# A minibinder against shikimate kinase

The target was shikimate kinase from Pseudomonadota: MKTGNNIYLVGMPGAGKTTVAKQLARRLQRRFVDADHELETATGVGIPLIFEIEGEVGFREREAKVLVALSQQSDLVVATGGGAVLRPENRQTLCSSGTVVYLHVSPALLHRRMRNDRKRPLLQVEDRQERLNQLFAQRDPLYREIADVIIDGLGGSVTNLVRNLEQQLKSQCAA

The starting binder had this sequence: MTDEERLQRNVDQLISYLRGRVARGERLPLSKEIIAARVEAFAWDMIEAADIPYDELMERKLDELERRLYEIMEEQQ

The predicted pose of the binder on its target:
Amino acid sequence: MKTGNNIYLVGMPGAGKTTVAKQLARRLQRRFVDADHELETATGVGIPLIFEIEGEVGFREREAKVLVALSQQSDLVVATGGGAVLRPENRQTLCSSGTVVYLHVSPALLHRRMRNDRKRPLLQVEDRQERLNQLFAQRDPLYREIADVIIDGLGGSVTNLVRNLEQQLKSQCAA
Amino acid sequence: MTDEERLQRNVDQLISYLRGRVARGERLPLSKEIIAARVEAFAWDMIEAADIPYDELMERKLDELERRLYEIMEEQQ
Repeated sequence: MKTGNNIYLVGMPGAGKTTVAKQLARRLQRRFVDADHELETATGVGIPLIFEIEGEVGFREREAKVLVALSQQSDLVVATGGGAVLRPENRQTLCSSGTVVYLHVSPALLHRRMRNDRKRPLLQVEDRQERLNQLFAQRDPLYREIADVIIDGLGGSVTNLVRNLEQQLKSQCAA
Repeated sequence: MTDEERLQRNVDQLISYLRGRVARGERLPLSKEIIAARVEAFAWDMIEAADIPYDELMERKLDELERRLYEIMEEQQ
């Protein structure tokens, strides 16, 4: 059972969650929040440095705290980090406190959106595709588990995508 | 904060942290291979956590990070 009106965007890194969340928030006259930016602001420390000092465990603990804090506010449209769903606690926080929107973008499309890097092996086309495939295989079921709405974030107009999303969200409330 | 500002702040913070370790007497195990791995890890951190696209802006910031890591490596030799 949901106890709040926040909207959370979940989805793969590079799916465009921040752009969609900003435009949706503007249309709904709500406040946009980037959860990872809130994490950086609360700690005063950038995410790569958090990973350097505390590792992934420390980052995930801080991520969970930020999501709990945001869940206690209202009228937010929140862009979440791509890995937020990995922790069961976070899935419960999001699912119970608002409407979860999964912005679905296939690994192939994410790969095509990225610039080819001629000199960095793990960012080159083949290694990048494999990394995105692995992340997607792990995370797609988790996004689907908590999603109230699934939207295909294909290469079409973001404005049309956000308009359709707004209509779908209003339809679910009326229903 | 813009994507450019977020990337720049994160590059500056990581470099400042590593230089602080050197100033305290640590010898960082930097090599061409380790620098490449660190730059790639930074890129994935920003892509995964900040939802920043891998584009020309990211590429320029990774080049800056790489250059500054090489400077630290050269200073330790």

All structures and binding outcomes described here were computed rather than measured.

## Polar contacts of the first and third helices

The first variant had phenylalanine in place of the binder's Arg21 and arginine in place of Glu59. The original residues formed salt bridges with the target's Glu52 and Arg115, respectively. Predicted affinity decreased sharply, and the binder could not be placed reliably. Losing both bridges, and facing Arg115 with another positive charge, probably explained this.

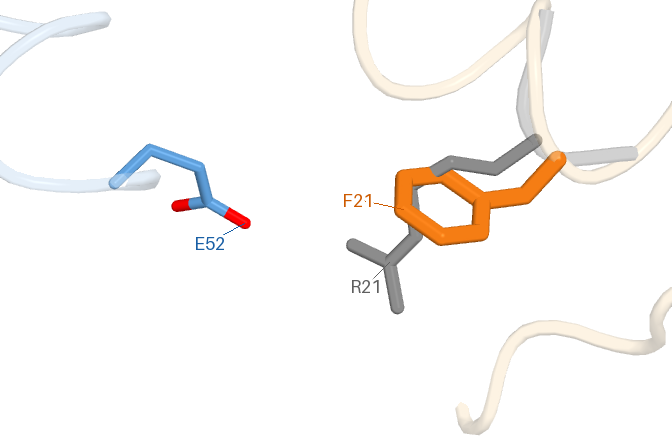
Phenylalanine (orange) in place of Arg21 (gray), overlaid on the parent's pose, with the target's Glu52 (blue). Here and below, any dashes link polar atoms that lie close in one sampled model; a bond that most other predictions lack is treated as absent in the text.

The starting design remained the parent, the best design so far, and next received aspartate in place of Gln13 and leucine in place of Glu56. Gln13 had packed on the target's Val45 and hydrogen-bonded to the Gly44 and Gly46 backbone; Glu56 only grazed the target's Arg115. This variant scored below the parent. Leucine settled against Arg115, but aspartate, perhaps too short, made no backbone hydrogen bonds.

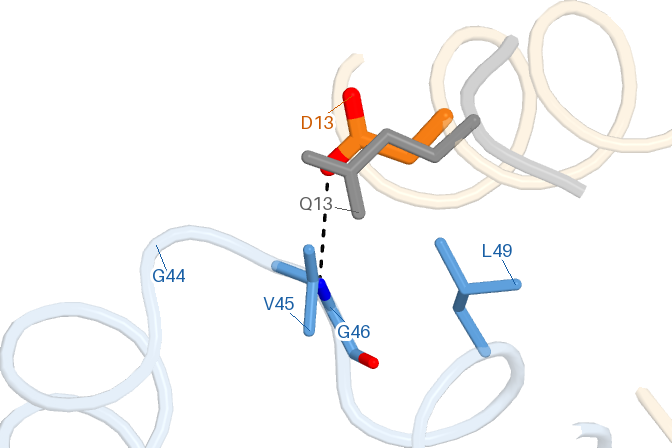
Aspartate in place of Gln13, with the target's Gly44, Val45, Gly46 and Leu49.

Serine in place of Phe42, which rested on the target's Pro48, was combined with alanine in place of Glu59, the partner of the target's Arg115. The calculation disfavored the pair. Neither small residue kept the old contact, and the binder's Asn10 lost its hydrogen bonds too. Either the missing ring or the missing charge could have been responsible.

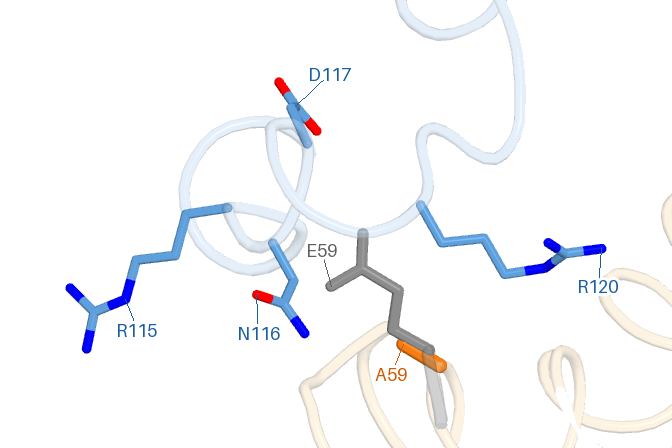
Alanine in place of Glu59, with the target's Arg115, Asn116, Asp117 and Arg120.

## Packing near the target's Leu49 and Leu123

Another variant carried isoleucine in place of Tyr17, leucine in place of Val39, glutamate in place of Asp55 and methionine in place of Glu56. On the target, Tyr17 had covered Leu49, Glu52 and Ile53, Val39 had leaned on Arg120, and both acids had brushed Arg115. It scored far below the parent and gave no trustworthy pose. Branched isoleucine may have fitted poorly where a flat ring had lain, though no change was isolated.

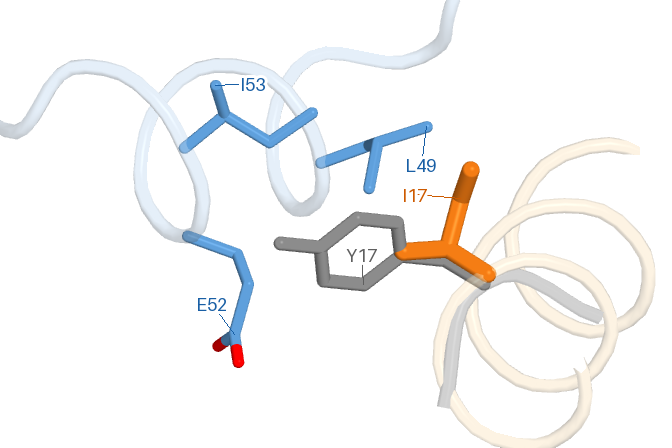
Isoleucine in place of Tyr17, with the target's Leu49, Glu52 and Ile53.

Phenylalanine in place of Gln13 came with aspartate in place of the binder's Glu40. Gln13 had bonded to the backbone around the target's Val45, while Glu40 packed on the target's Leu122 and Leu123. Predicted affinity decreased. The ring lay on Val45 and Gly46 but could not replace the hydrogen bonds, and aspartate, one methylene shorter, apparently fell short of the leucines.

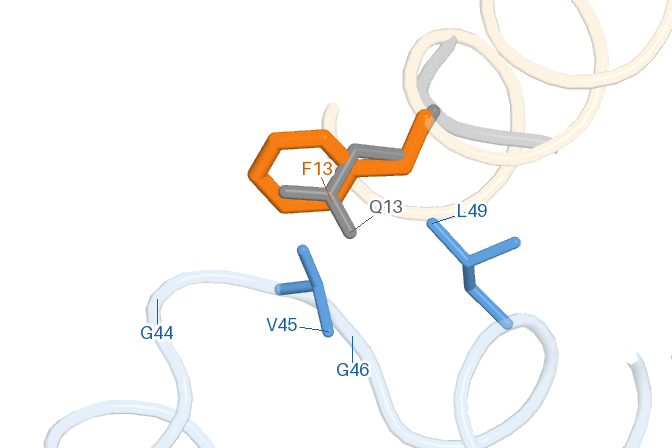
Phenylalanine in place of Gln13, with the target's Gly44, Val45, Gly46 and Leu49.

The next changes were aspartate in place of Trp44 and tyrosine in place of Asp63. Trp44 had packed against the target's Leu123, Arg128, Arg131 and Leu132, and Asp63 had paired with the target's Lys119 and Arg120. The result scored below the parent. Asp44 formed salt bridges with Arg128 and Arg131, while Tyr63 bonded to the Arg120 backbone and packed on Leu122. These gains probably failed to repay the loss of the broad indole surface and of Asp63's bridges.

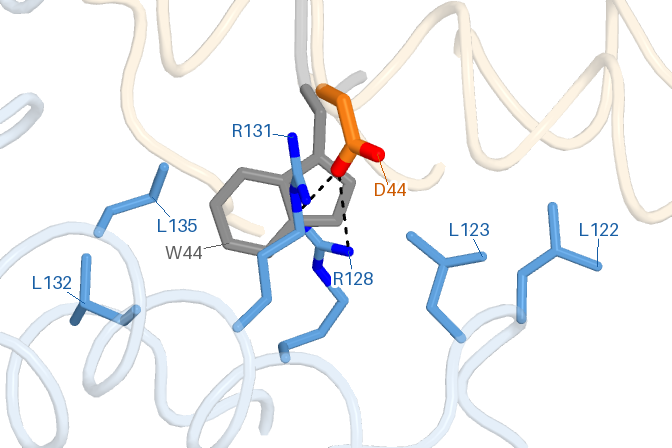
Aspartate in place of Trp44, with the target's Leu123, Arg128, Arg131 and Leu132.

Arginine in place of Tyr17 was tried with glycine in place of Glu40, tyrosine in place of Phe42 and valine in place of Leu62. The old residues touched the target's Leu49 patch, Leu122 and Leu123, Pro48, and Arg120, respectively. The calculation strongly disfavored this variant, leaving its pose uncertain. Several packing contacts were altered at once, and glycine may also have destabilized the second helix.

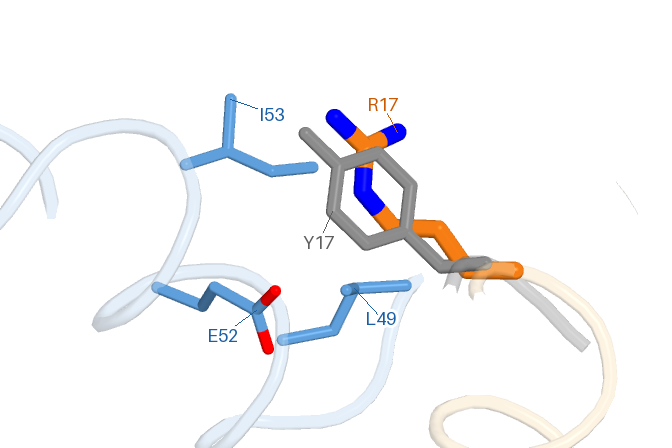
Arginine in place of Tyr17, with the target's Leu49, Glu52 and Ile53.

## The target's surface from Glu40 to Ile53

Lysine in place of Asn10 accompanied valine in place of the binder's Ile47, which only skimmed the target's Pro13, Gly14 and Met114. Asn10 had packed on the target's Pro48 and hydrogen-bonded to the target's Glu40 and Ile47 backbone. Predicted affinity decreased steeply, and no dependable pose emerged. Lysine might have paired with Glu40, but was perhaps too long for this site.

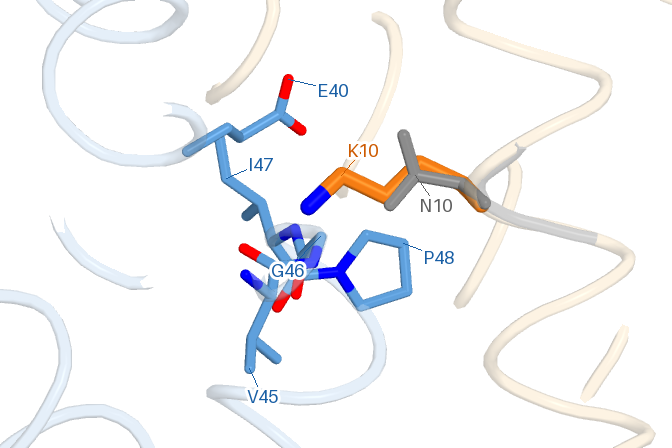
Lysine in place of Asn10, overlaid on the parent's pose, with the target's Glu40, Gly46, Ile47 and Pro48.

The following variant had histidine in place of Tyr17, the ring over the target's Leu49, Glu52 and Ile53, and serine in place of Ala50, which lightly touched the target's Thr18, Asp34 and Asp36. It was favored by the calculation and became the parent. Histidine kept ring packing on Leu49 and Ile53, and serine kept alanine's light contacts. Some contacts elsewhere disappeared, including Asn10's bond to the target's Glu40, so the interface offered no clear explanation.

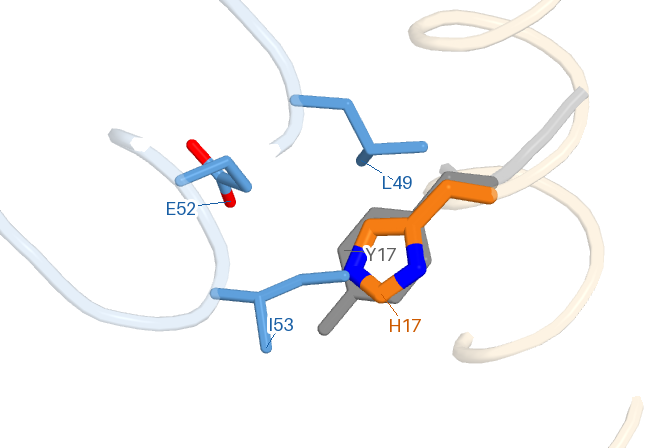
Histidine in place of Tyr17, with the target's Leu49, Glu52 and Ile53.

This parent received arginine in place of Val22, which had no lasting target contact, and isoleucine in place of Arg38, which formed a salt bridge with the target's Glu52. The variant scored far below it. Neither new residue engaged the target, and extra packing elsewhere did not compensate. The lost bridge was the likeliest cause, although Arg22 could have disturbed the binder's fold.

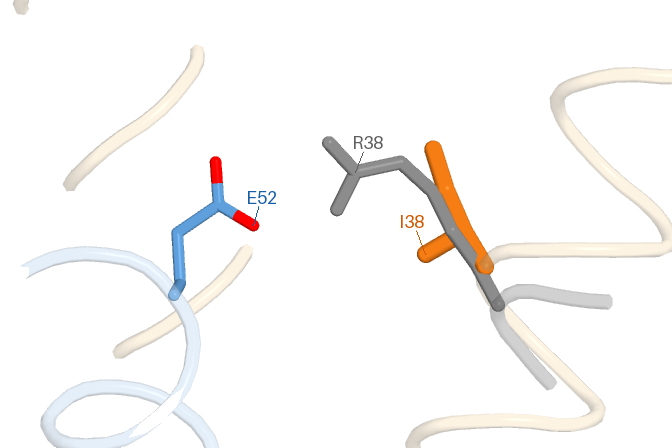
Isoleucine in place of Arg38, with the target's Glu52.

Histidine in place of Asn10 was paired with alanine in place of Gln13. Together the old amides had bonded to the backbone of the target's Gly44, Gly46 and Ile47, and packed on its Val45 and Pro48. Predicted affinity decreased greatly, with no reliable placement. Alanine's side chain cannot hydrogen-bond and histidine is bulkier than asparagine, so the first helix may have lost its grip.

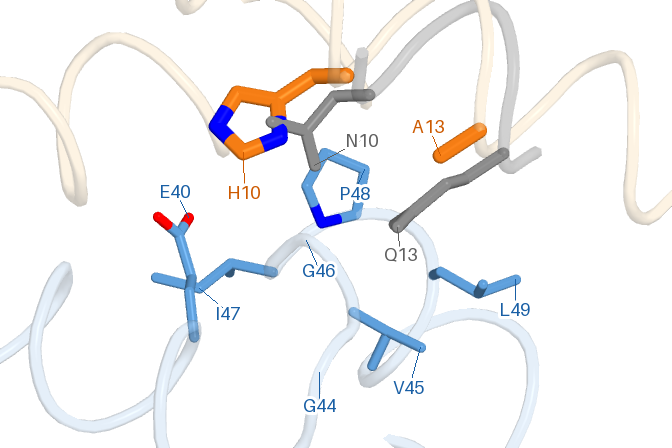
Histidine in place of Asn10 and alanine in place of Gln13, with the target's Glu40 and Gly44 through Leu49.

## The second helix and its neighbors

Next came aspartate in place of His17, which lay on the target's Leu49 and Ile53, and glutamine in place of Glu48, which packed on the target's Pro13 and paired with its Arg139. This combination was heavily disfavored by the calculation. Gln48 kept the packing but lost the salt bridge, while Asp17 lost Ile53 and sat near the like-charged Glu52 of the target. Both electrostatic changes plausibly contributed.

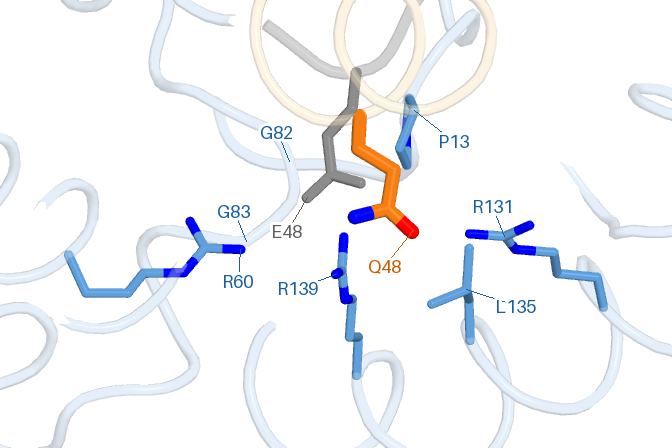
Glutamine in place of Glu48, with the target's Pro13, Gly82, Arg131 and Arg139.

Histidine in place of Asn10 returned, now with tyrosine in place of Trp44. Asn10 had contacted the target's Ile47 backbone and Pro48; Trp44 had contacted its Arg128, Arg131 and Leu132. Predicted affinity showed a large decrease. His10 bonded to the target's Glu40 and packed on Gly46 and Pro48, but lost the backbone bond. Tyr44 reached Leu123 and Arg131 only, suggesting that a smaller ring could not span tryptophan's site.

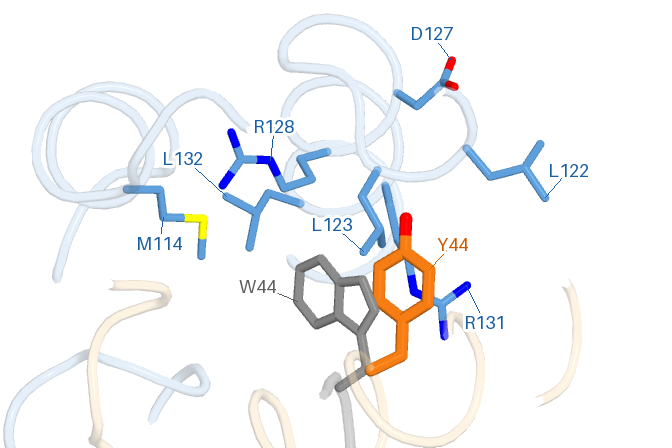
Tyrosine in place of Trp44, with the target's Leu123, Arg128, Arg131 and Leu132.

Aspartate in place of Asn10 was then combined with leucine in place of Asp45. Both old residues packed on the target's Pro48, with Asn10 also bonding to its Ile47 backbone and Asp45 touching its Phe51. The variant scored above the parent, and both changes were carried forward. Leu45 lay on Pro48 and Phe51, nonpolar rings that probably suited it better than a carboxylate. Asp10 stayed on Pro48 but lost the backbone bond and approached the target's negative Glu40, so it may merely have been tolerated.

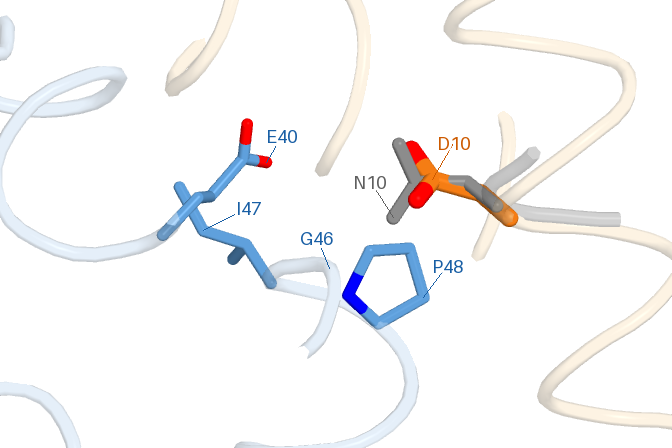
Aspartate in place of Asn10, with the target's Glu40, Gly46, Ile47 and Pro48.

## The edges of the interface

The new parent was given glutamate in place of Gln13 and tyrosine in place of His17. Gln13 had packed on the target's Val45 and bonded to its Gly46 backbone, while His17 lay on its Leu49 and Ile53. Predicted affinity was essentially unchanged, and the parent was retained. Glu13 preserved glutamine's contacts, and Tyr17 added packing on the target's Glu52. Since aspartate had lost those contacts, reach seemed to matter more than charge at position 13.

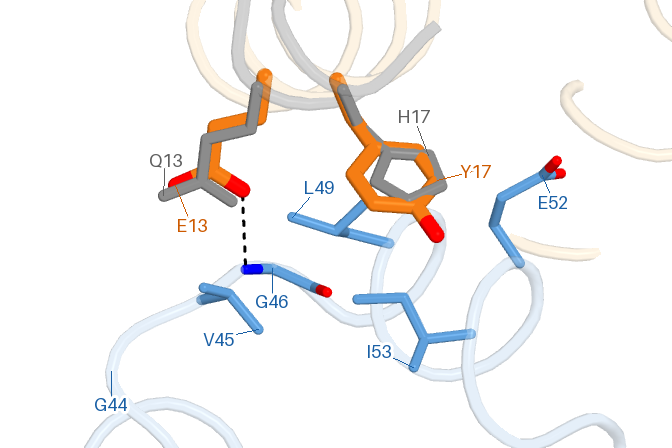
Glutamate in place of Gln13 and tyrosine in place of His17, with the target's Val45, Gly46, Leu49, Glu52 and Ile53.

A further variant had arginine in place of Asp3, arginine in place of Ala37, leucine in place of Tyr70 and alanine in place of Glu71. None of the old residues touched the target consistently. Predicted affinity increased, and all four changes were kept. Only Arg37 reached the target, grazing Leu122, while the binder's Glu40 lost contact with Leu123. The contacts did not explain the gain, which may have reflected the binder's own folding or charge.

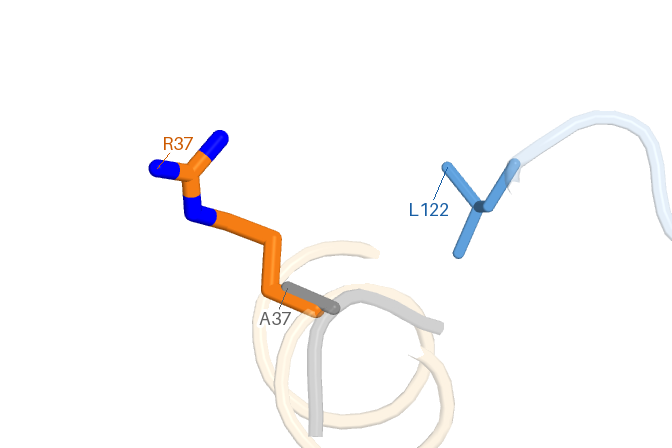
Arginine in place of Ala37, with the target's Leu122.

## The complex as a whole

That last variant was the best overall, scoring far above the starting design with a confidently predicted interface. It carried Arg3, Asp10, His17, Arg37, Leu45, Ser50, Leu70 and Ala71.

The final sequence was: MTREERLQRDVDQLISHLRGRVARGERLPLSKEIIARRVEAFAWLMIEASDIPYDELMERKLDELERRLLAIMEEQQ

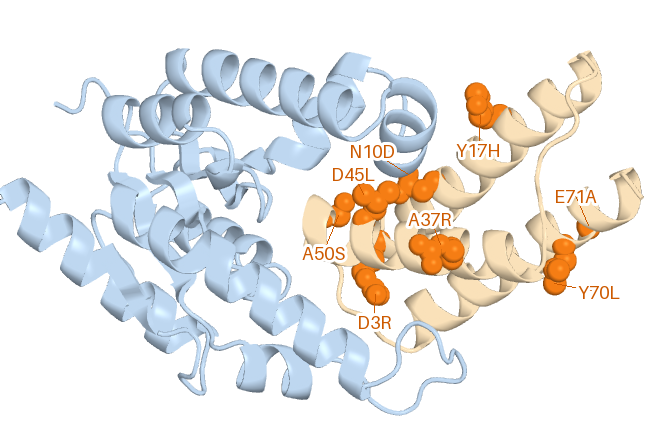
The final complex, with the target pale blue, the binder pale orange and side chains that differ from the start as orange spheres.

Every variant combined changes, so preferences at single positions remained inferences. For packing, the predictions favored tryptophan at binder position 44, against the target's Arg128, Arg131 and Leu132, and nonpolar Phe42 and Leu45 on the target's Pro48. Position 17 suited a histidine or tyrosine ring over the target's Leu49 and Ile53. Position 13 suited glutamine or glutamate, long enough to bond to the target's Gly46 backbone, and position 10 suited compact asparagine or aspartate.

Around this packing, the predictions favored complementary charges: the binder's Arg21 and Arg38 facing Glu52, Glu48 facing Arg139, Glu59 facing Arg115, and Asp63 facing Lys119 and Arg120. They argued against breaking these bridges, shrinking Trp44, Phe42 or the binder's Glu40, putting lysine or histidine at position 10, or giving up the ring at position 17.